Biochemist: The target is a LemA domain protein: MEGKEQLTRIVDLASEVRKVLVQESFFNHHPELRGVIENLASAVENLVELQQNKDENAEDRLRYVLAKMKIAHNAILQEKNAFPSH

The starting nanobody, numbered sequentially along its chain, is: EVQLLESGGGEVQPGGSLRLSCAASGFTFSDYLMSWYRQAPGKQREWVSIILDEDYTDYAESVKGRFTISRDNAKNTLYLQMSSLRAEDTAVYYCARPESPFGRRVTRSFKLYWGQGTLVTVKP

Structural biologist: Every structure and binding effect here is a computational prediction, not a measurement.

Biochemist: Claim: the nanobody mutant with p.Leu33Ser in CDR1 and p.Phe102Met in CDR3 binds better than the start. Agree or disagree?

Structural biologist: Disagree; it is predicted to bind worse. Leu33 rests against target Tyr64 and Ala67, and Phe102 against target Asn39, Lys68 and Ile71. The mutant has no reliable placement, perhaps because it gives up hydrophobic surface. The start remains our template, the best design so far.

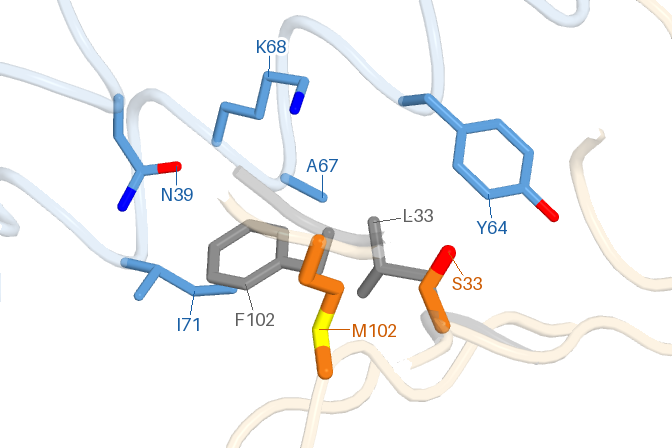
Changes p.Leu33Ser and p.Phe102Met near target Tyr64, Ala67 and Ile71, with old side chains gray, new ones orange and target residues blue. The close-ups each come from a single predicted structure, whose polar contacts are dashed; some don't hold up in repeat predictions, and the text doesn't count them.

Biochemist: Does binding get worse or better with p.Asp58Ser in CDR2 plus p.Pro98Glu and p.Phe110Tyr in CDR3?

Structural biologist: Worse, the prediction says. In the template, Asp58 forms a salt bridge with target Lys70, Pro98 touches target Tyr64, and Phe110 nestles against target Asp60, Arg61 and Tyr64. Serine cannot keep that bridge, but without a trustworthy mutant complex, the cause stays open.

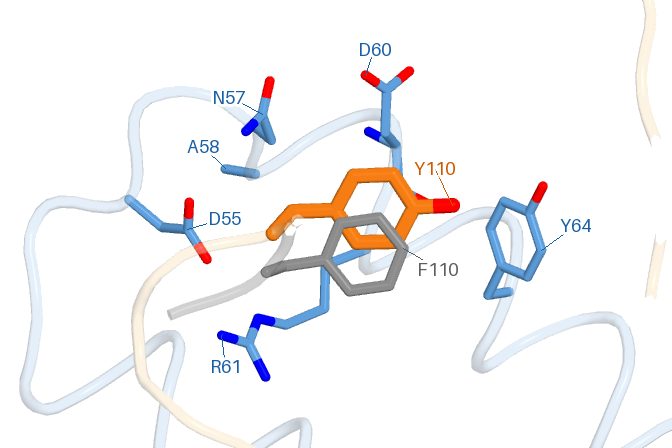
Change p.Phe110Tyr beside target Asp60, Arg61 and Tyr64.

Biochemist: Does the mutant with p.Asp58Glu and, in CDR3, p.Leu112Asp lose affinity?

Structural biologist: Yes, predicted affinity falls, and no dependable binding mode emerges. Glutamate keeps the charge that pairs with target Lys70, though with longer reach. Leu112 lies against target Asp60 and Tyr64, so an aspartate there may sacrifice packing and repel Asp60.

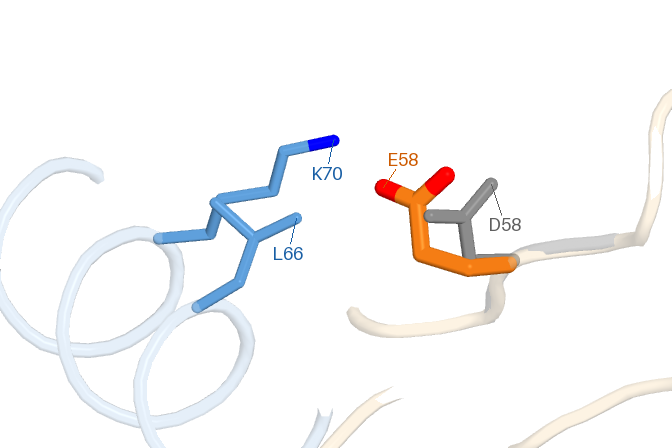
Change p.Asp58Glu beside target Leu66 and Lys70.

Biochemist: Would p.Gly103Ala with p.Arg105Lys, both in CDR3, count as affinity-maturing?

Structural biologist: No, computed affinity stays about flat, so the template stands. The Gly103 backbone hydrogen-bonds to target Arg18, whereas Ala103 only grazes target Lys68. Position 105 stays positive and merely brushes Arg18 either way. Binder Arg104 also loses its backbone bond to target Ser42, so these bonds seem dispensable.

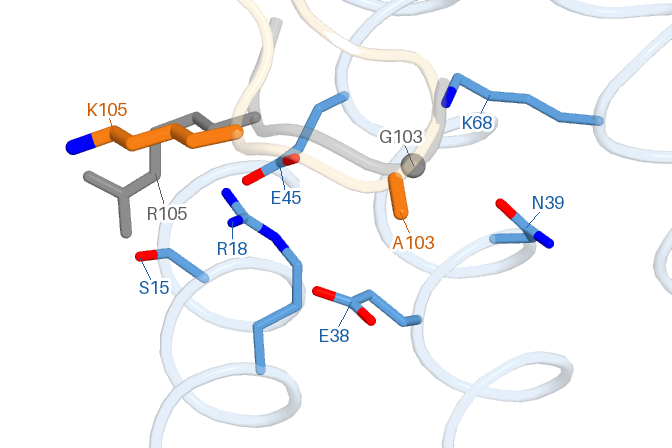
Changes p.Gly103Ala and p.Arg105Lys near target Arg18, Glu45 and Lys68.

Biochemist: Claim: p.Ala96Met, p.Pro98Tyr and p.Arg108Tyr, all in CDR3, improve on the template. Agree or disagree?

Structural biologist: Disagree; predicted binding is about equal, and they are not kept. Met96 finds no lasting contact, and Tyr98 meets target Tyr64 as proline does. Tyr108 skims target Glu49 and Asn53, lacking Arg108's backbone bond to target Arg61. New packing of binder Phe102 against target Tyr64 and Ala67 may offset the losses.

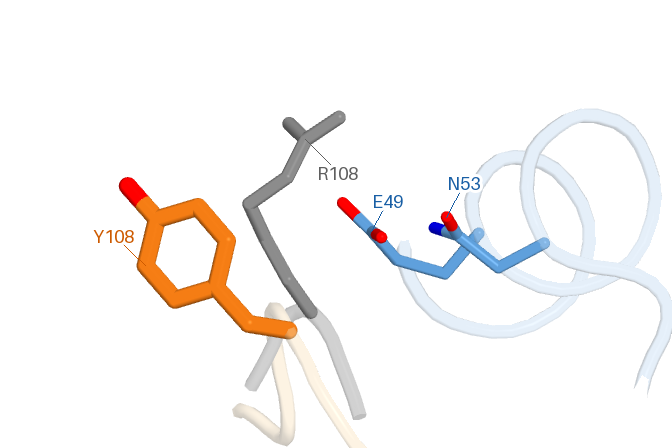
Change p.Arg108Tyr beside target Glu49 and Asn53.

Biochemist: Is binding worse or better with p.Thr107Tyr and p.Phe110Gln in CDR3?

Structural biologist: Worse, by prediction. Thr107 only brushes target Glu49 and Arg61, while Phe110 adds backbone hydrogen bonds with target Asp55 and Asn57 to its packing. The mutant's position is uncertain; plausibly, flexible, polar glutamine cannot replace a ring against target Tyr64.

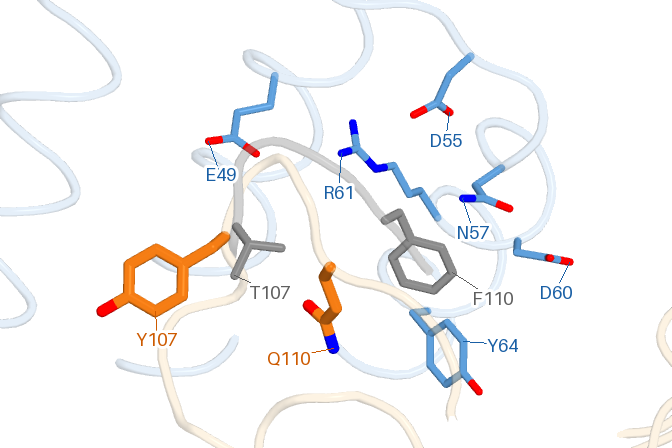
Changes p.Thr107Tyr and p.Phe110Gln near target Glu49, Arg61 and Tyr64.

Biochemist: Do the CDR3 changes p.Val106Tyr, p.Phe110Val and p.Leu112Lys cost affinity?

Structural biologist: Yes, affinity is expected to drop. Val106 sits against target Asn46, while Phe110 and Leu112 together cover target Asp60 and Tyr64. A smaller valine and a charged lysine could break up that nonpolar cover, though the mutant yields no convincing complex to inspect.

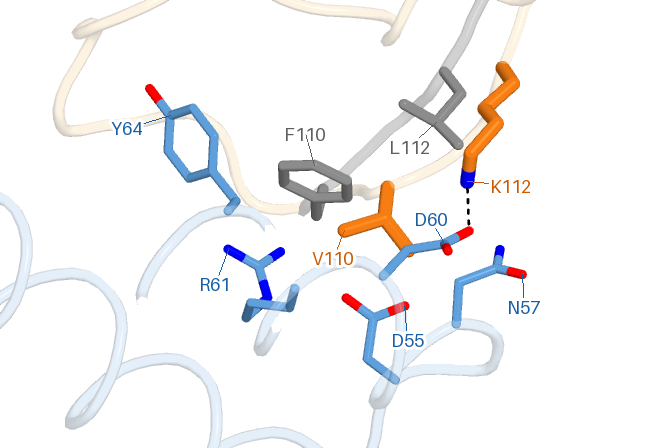
Changes p.Phe110Val and p.Leu112Lys near target Asp60, Arg61 and Tyr64.

Biochemist: Would p.Gly103Lys with p.Thr107Pro mature affinity?

Structural biologist: Yes, predicted affinity rises, and this becomes the template. Unlike the loosely engaged threonine, Pro107 presses on target Tyr64 and hydrogen-bonds through its backbone to target Arg61. Lys103 gives up the bond to target Arg18 and makes only glancing contacts. Binder Phe102 gains packing and a backbone bond with Tyr64, while binder Ser35 loses its bond there. Proline may stiffen the loop usefully, but neither change is tested alone.

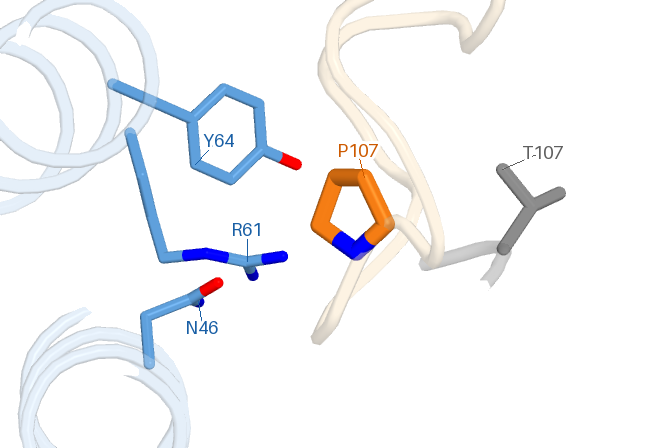
Change p.Thr107Pro beside target Asn46, Arg61 and Tyr64.

Biochemist: Does binding worsen or improve with p.Pro101Val, p.Val106Ser and p.Phe110Glu in CDR3?

Structural biologist: It is predicted to worsen greatly, with no credible docking. In the template, Pro101 grazes target Tyr64 and Val106 leans on target Glu45. I suspect the glutamate, which replaces Phe110's ring with a negative charge beside target Asp60, although all three could contribute.

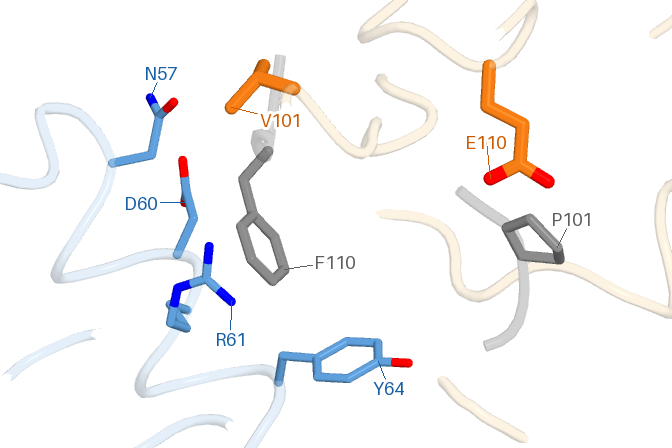
Changes p.Pro101Val and p.Phe110Glu near target Asp60, Arg61 and Tyr64.

Biochemist: Does the mutant with p.Leu33Lys and p.Arg105Lys lose affinity?

Structural biologist: Yes, the computed loss is large, and its contacts are unresolved. Leu33 offers target Tyr64 and Ala67 a nonpolar surface, where a charge probably fits poorly. Lys105 appears tolerated earlier, but in this template Arg105 lies against target Arg18 and forms a salt bridge with target Glu45, so it may matter now.

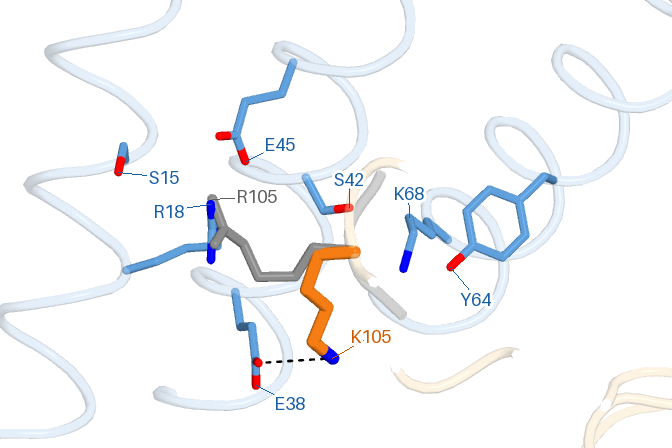
Change p.Arg105Lys near target Arg18, Ser42 and Glu45.

Biochemist: Would p.Leu33His, p.Arg108Leu and the CDR2 change p.Tyr56Leu be affinity-maturing?

Structural biologist: No, they sharply erode predicted affinity. Arg108 hardly reaches target Arg61, but Tyr56 spreads over target Ala67 and Lys70, and Leu33 also meets Ala67. Losing the broad ring while adding polar histidine may spoil that patch; the mutant cannot be placed with confidence.

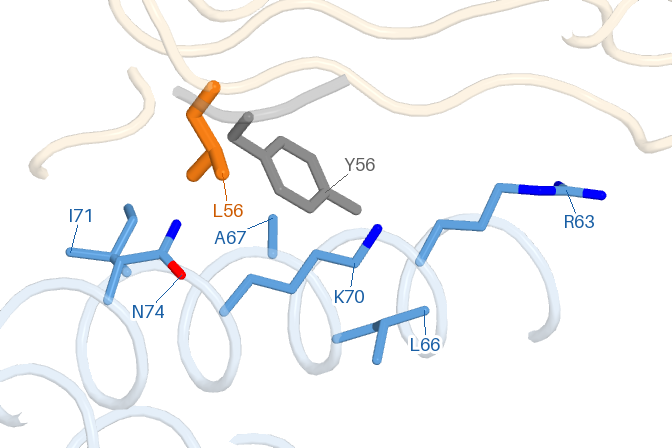
Change p.Tyr56Leu beside target Ala67, Lys70 and Ile71.

Biochemist: Claim: p.Tyr56Asn with p.Val106Leu beats the template. Agree or disagree?

Structural biologist: Disagree; modelled binding is weaker. Asn56 touches target Ile71 and hydrogen-bonds to target Asn74, but abandons tyrosine's contacts with Ala67 and Lys70. Position 106 shifts from target Glu45 to Asn46, and binder Phe102 loses its packing against target Tyr64 and Ala67. The new contacts apparently do not repay the lost aromatic ones.

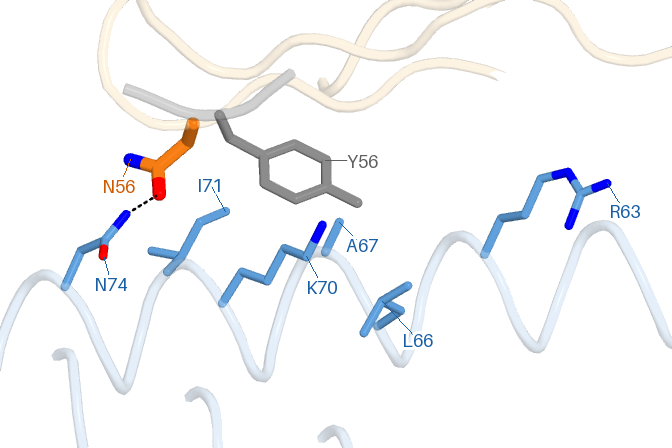
Change p.Tyr56Asn beside target Ala67, Ile71 and Asn74.

Biochemist: Is binding worse or better with p.Asp53Asn in CDR2 plus the reversions p.Lys103Gly and p.Pro107Thr?

Structural biologist: Worse, as computed. Position 53 has no stable contact either way. Gly103 regains its backbone bond to target Arg18, and Thr107 keeps the one to target Arg61, but binder positions 102 and 107 both stop packing against target Tyr64. That supports the value of the lysine and proline pair, although an indirect effect of Asn53 remains possible.

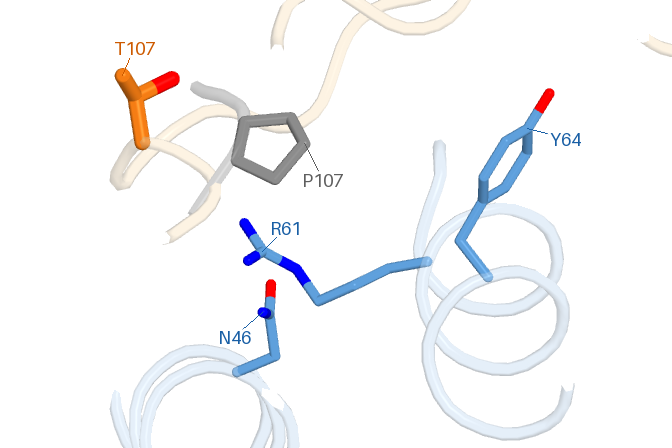
Change p.Pro107Thr beside target Asn46, Arg61 and Tyr64.

Biochemist: Does the framework change p.Ile50Glu, with p.Val106Pro and p.Arg108Lys, lose affinity?

Structural biologist: No, this mutant gains predicted affinity and becomes the template. Glu50 lies against target Arg63, whereas Ile50 has no persistent partner. Pro106 extends valine's contact with target Glu45 to Asn46, and Lys108 turns a faint touch into backbone bonds with target Asn53 and Arg61. Binder Asp58 regains its bridge to target Lys70, though binder Leu33 leaves target Ala67. Adjacent prolines may help preshape CDR3, but the credit belongs to the set.

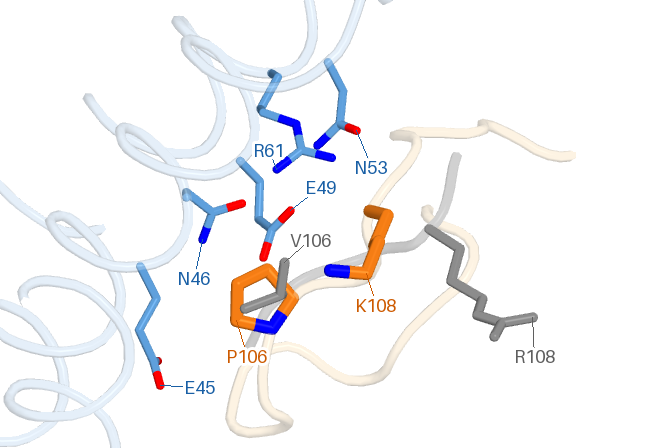
Changes p.Val106Pro and p.Arg108Lys near target Glu45, Asn46, Asn53 and Arg61.

Biochemist: Would p.Tyr56Thr with p.Phe110Thr count as maturing affinity?

Structural biologist: No, predicted affinity falls steeply. Tyr56 covers target Ala67, Lys70 and Ile71, and Phe110 covers target Asp60, Arg61 and Tyr64. Threonine is probably too short to span either stretch of helix, and no well-defined complex results.

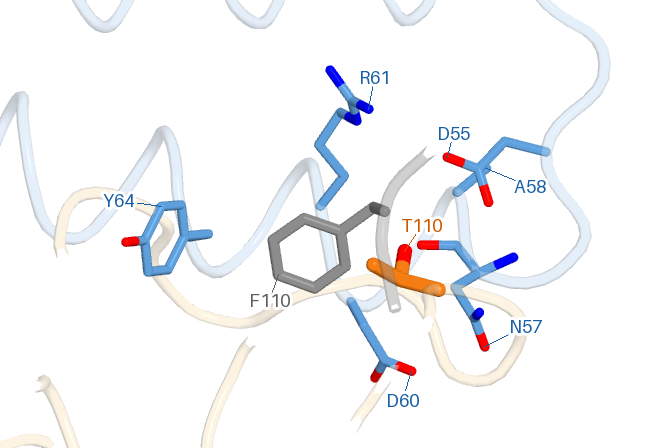
Change p.Phe110Thr beside target Asp60, Arg61 and Tyr64.

Biochemist: Claim: p.Arg104Gly with p.Arg105Asp, in CDR3, binds better than the template. Agree or disagree?

Structural biologist: Agree, it is predicted to bind better, and both changes are kept. Position 104 only skims target Arg18, before and after. Arg105 pairs with target Asp12 and hydrogen-bonds to target Ser15; Asp105 instead forms salt bridges with target Arg18 and Lys19, despite the like charge of target Glu45 nearby. Target Glu49 also gains packing from binder Pro106 and a bridge from binder Lys108. An acid plausibly suits the basic patch better than two arginines.

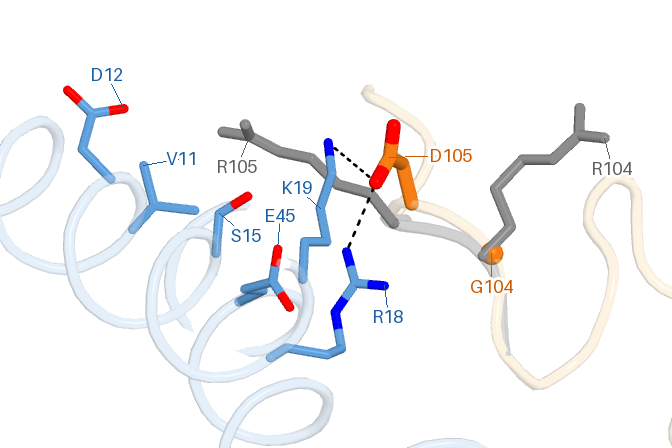
Changes p.Arg104Gly and p.Arg105Asp near target Arg18, Lys19 and Glu45.

Biochemist: Which design is best overall?

Structural biologist: That last mutant, carrying p.Ile50Glu, p.Gly103Lys, p.Arg104Gly, p.Arg105Asp, p.Val106Pro, p.Thr107Pro and p.Arg108Lys. It is predicted to bind far better than the start, with moderate confidence in its interface. Its sequence is: EVQLLESGGGEVQPGGSLRLSCAASGFTFSDYLMSWYRQAPGKQREWVSEILDEDYTDYAESVKGRFTISRDNAKNTLYLQMSSLRAEDTAVYYCARPESPFKGDPPKSFKLYWGQGTLVTVKP

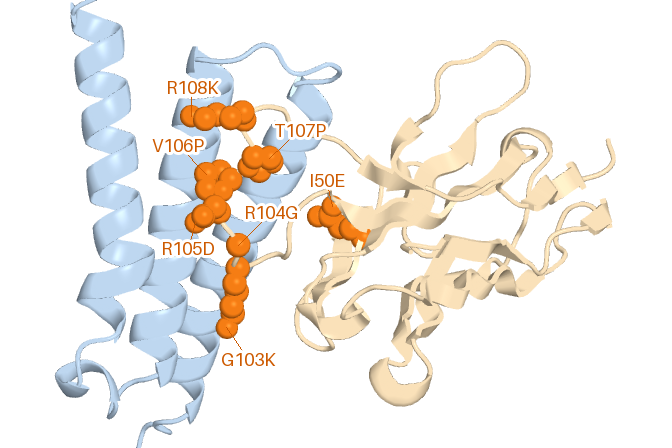
The whole final complex, with the target pale blue, the binder pale orange and side chains that differ from the start as orange spheres.

Biochemist: What does this target want from a binder?

Structural biologist: The predictions favor aromatic and nonpolar side chains along the target helix from Asp60 to Ile71, especially around Tyr64. Binder Tyr56, Phe102 and Phe110 supply rings, supported by Trp47, Leu52, Pro98 and Leu112. Binder Tyr37 hydrogen-bonds to target Asp60.

They also favor prolines at binder positions 106 and 107, backbone bonds to target Arg61, and matched charges: binder Asp58 with target Lys70, binder Asp105 with target Arg18 and Lys19, and binder Lys108 with target Glu49.

They disfavor replacing binder Phe110, shrinking Tyr56, altering Asp58, or putting polar or charged residues in place of Leu33 or Leu112. Every mutant combines changes, so these warnings reflect recurring patterns rather than isolated effects.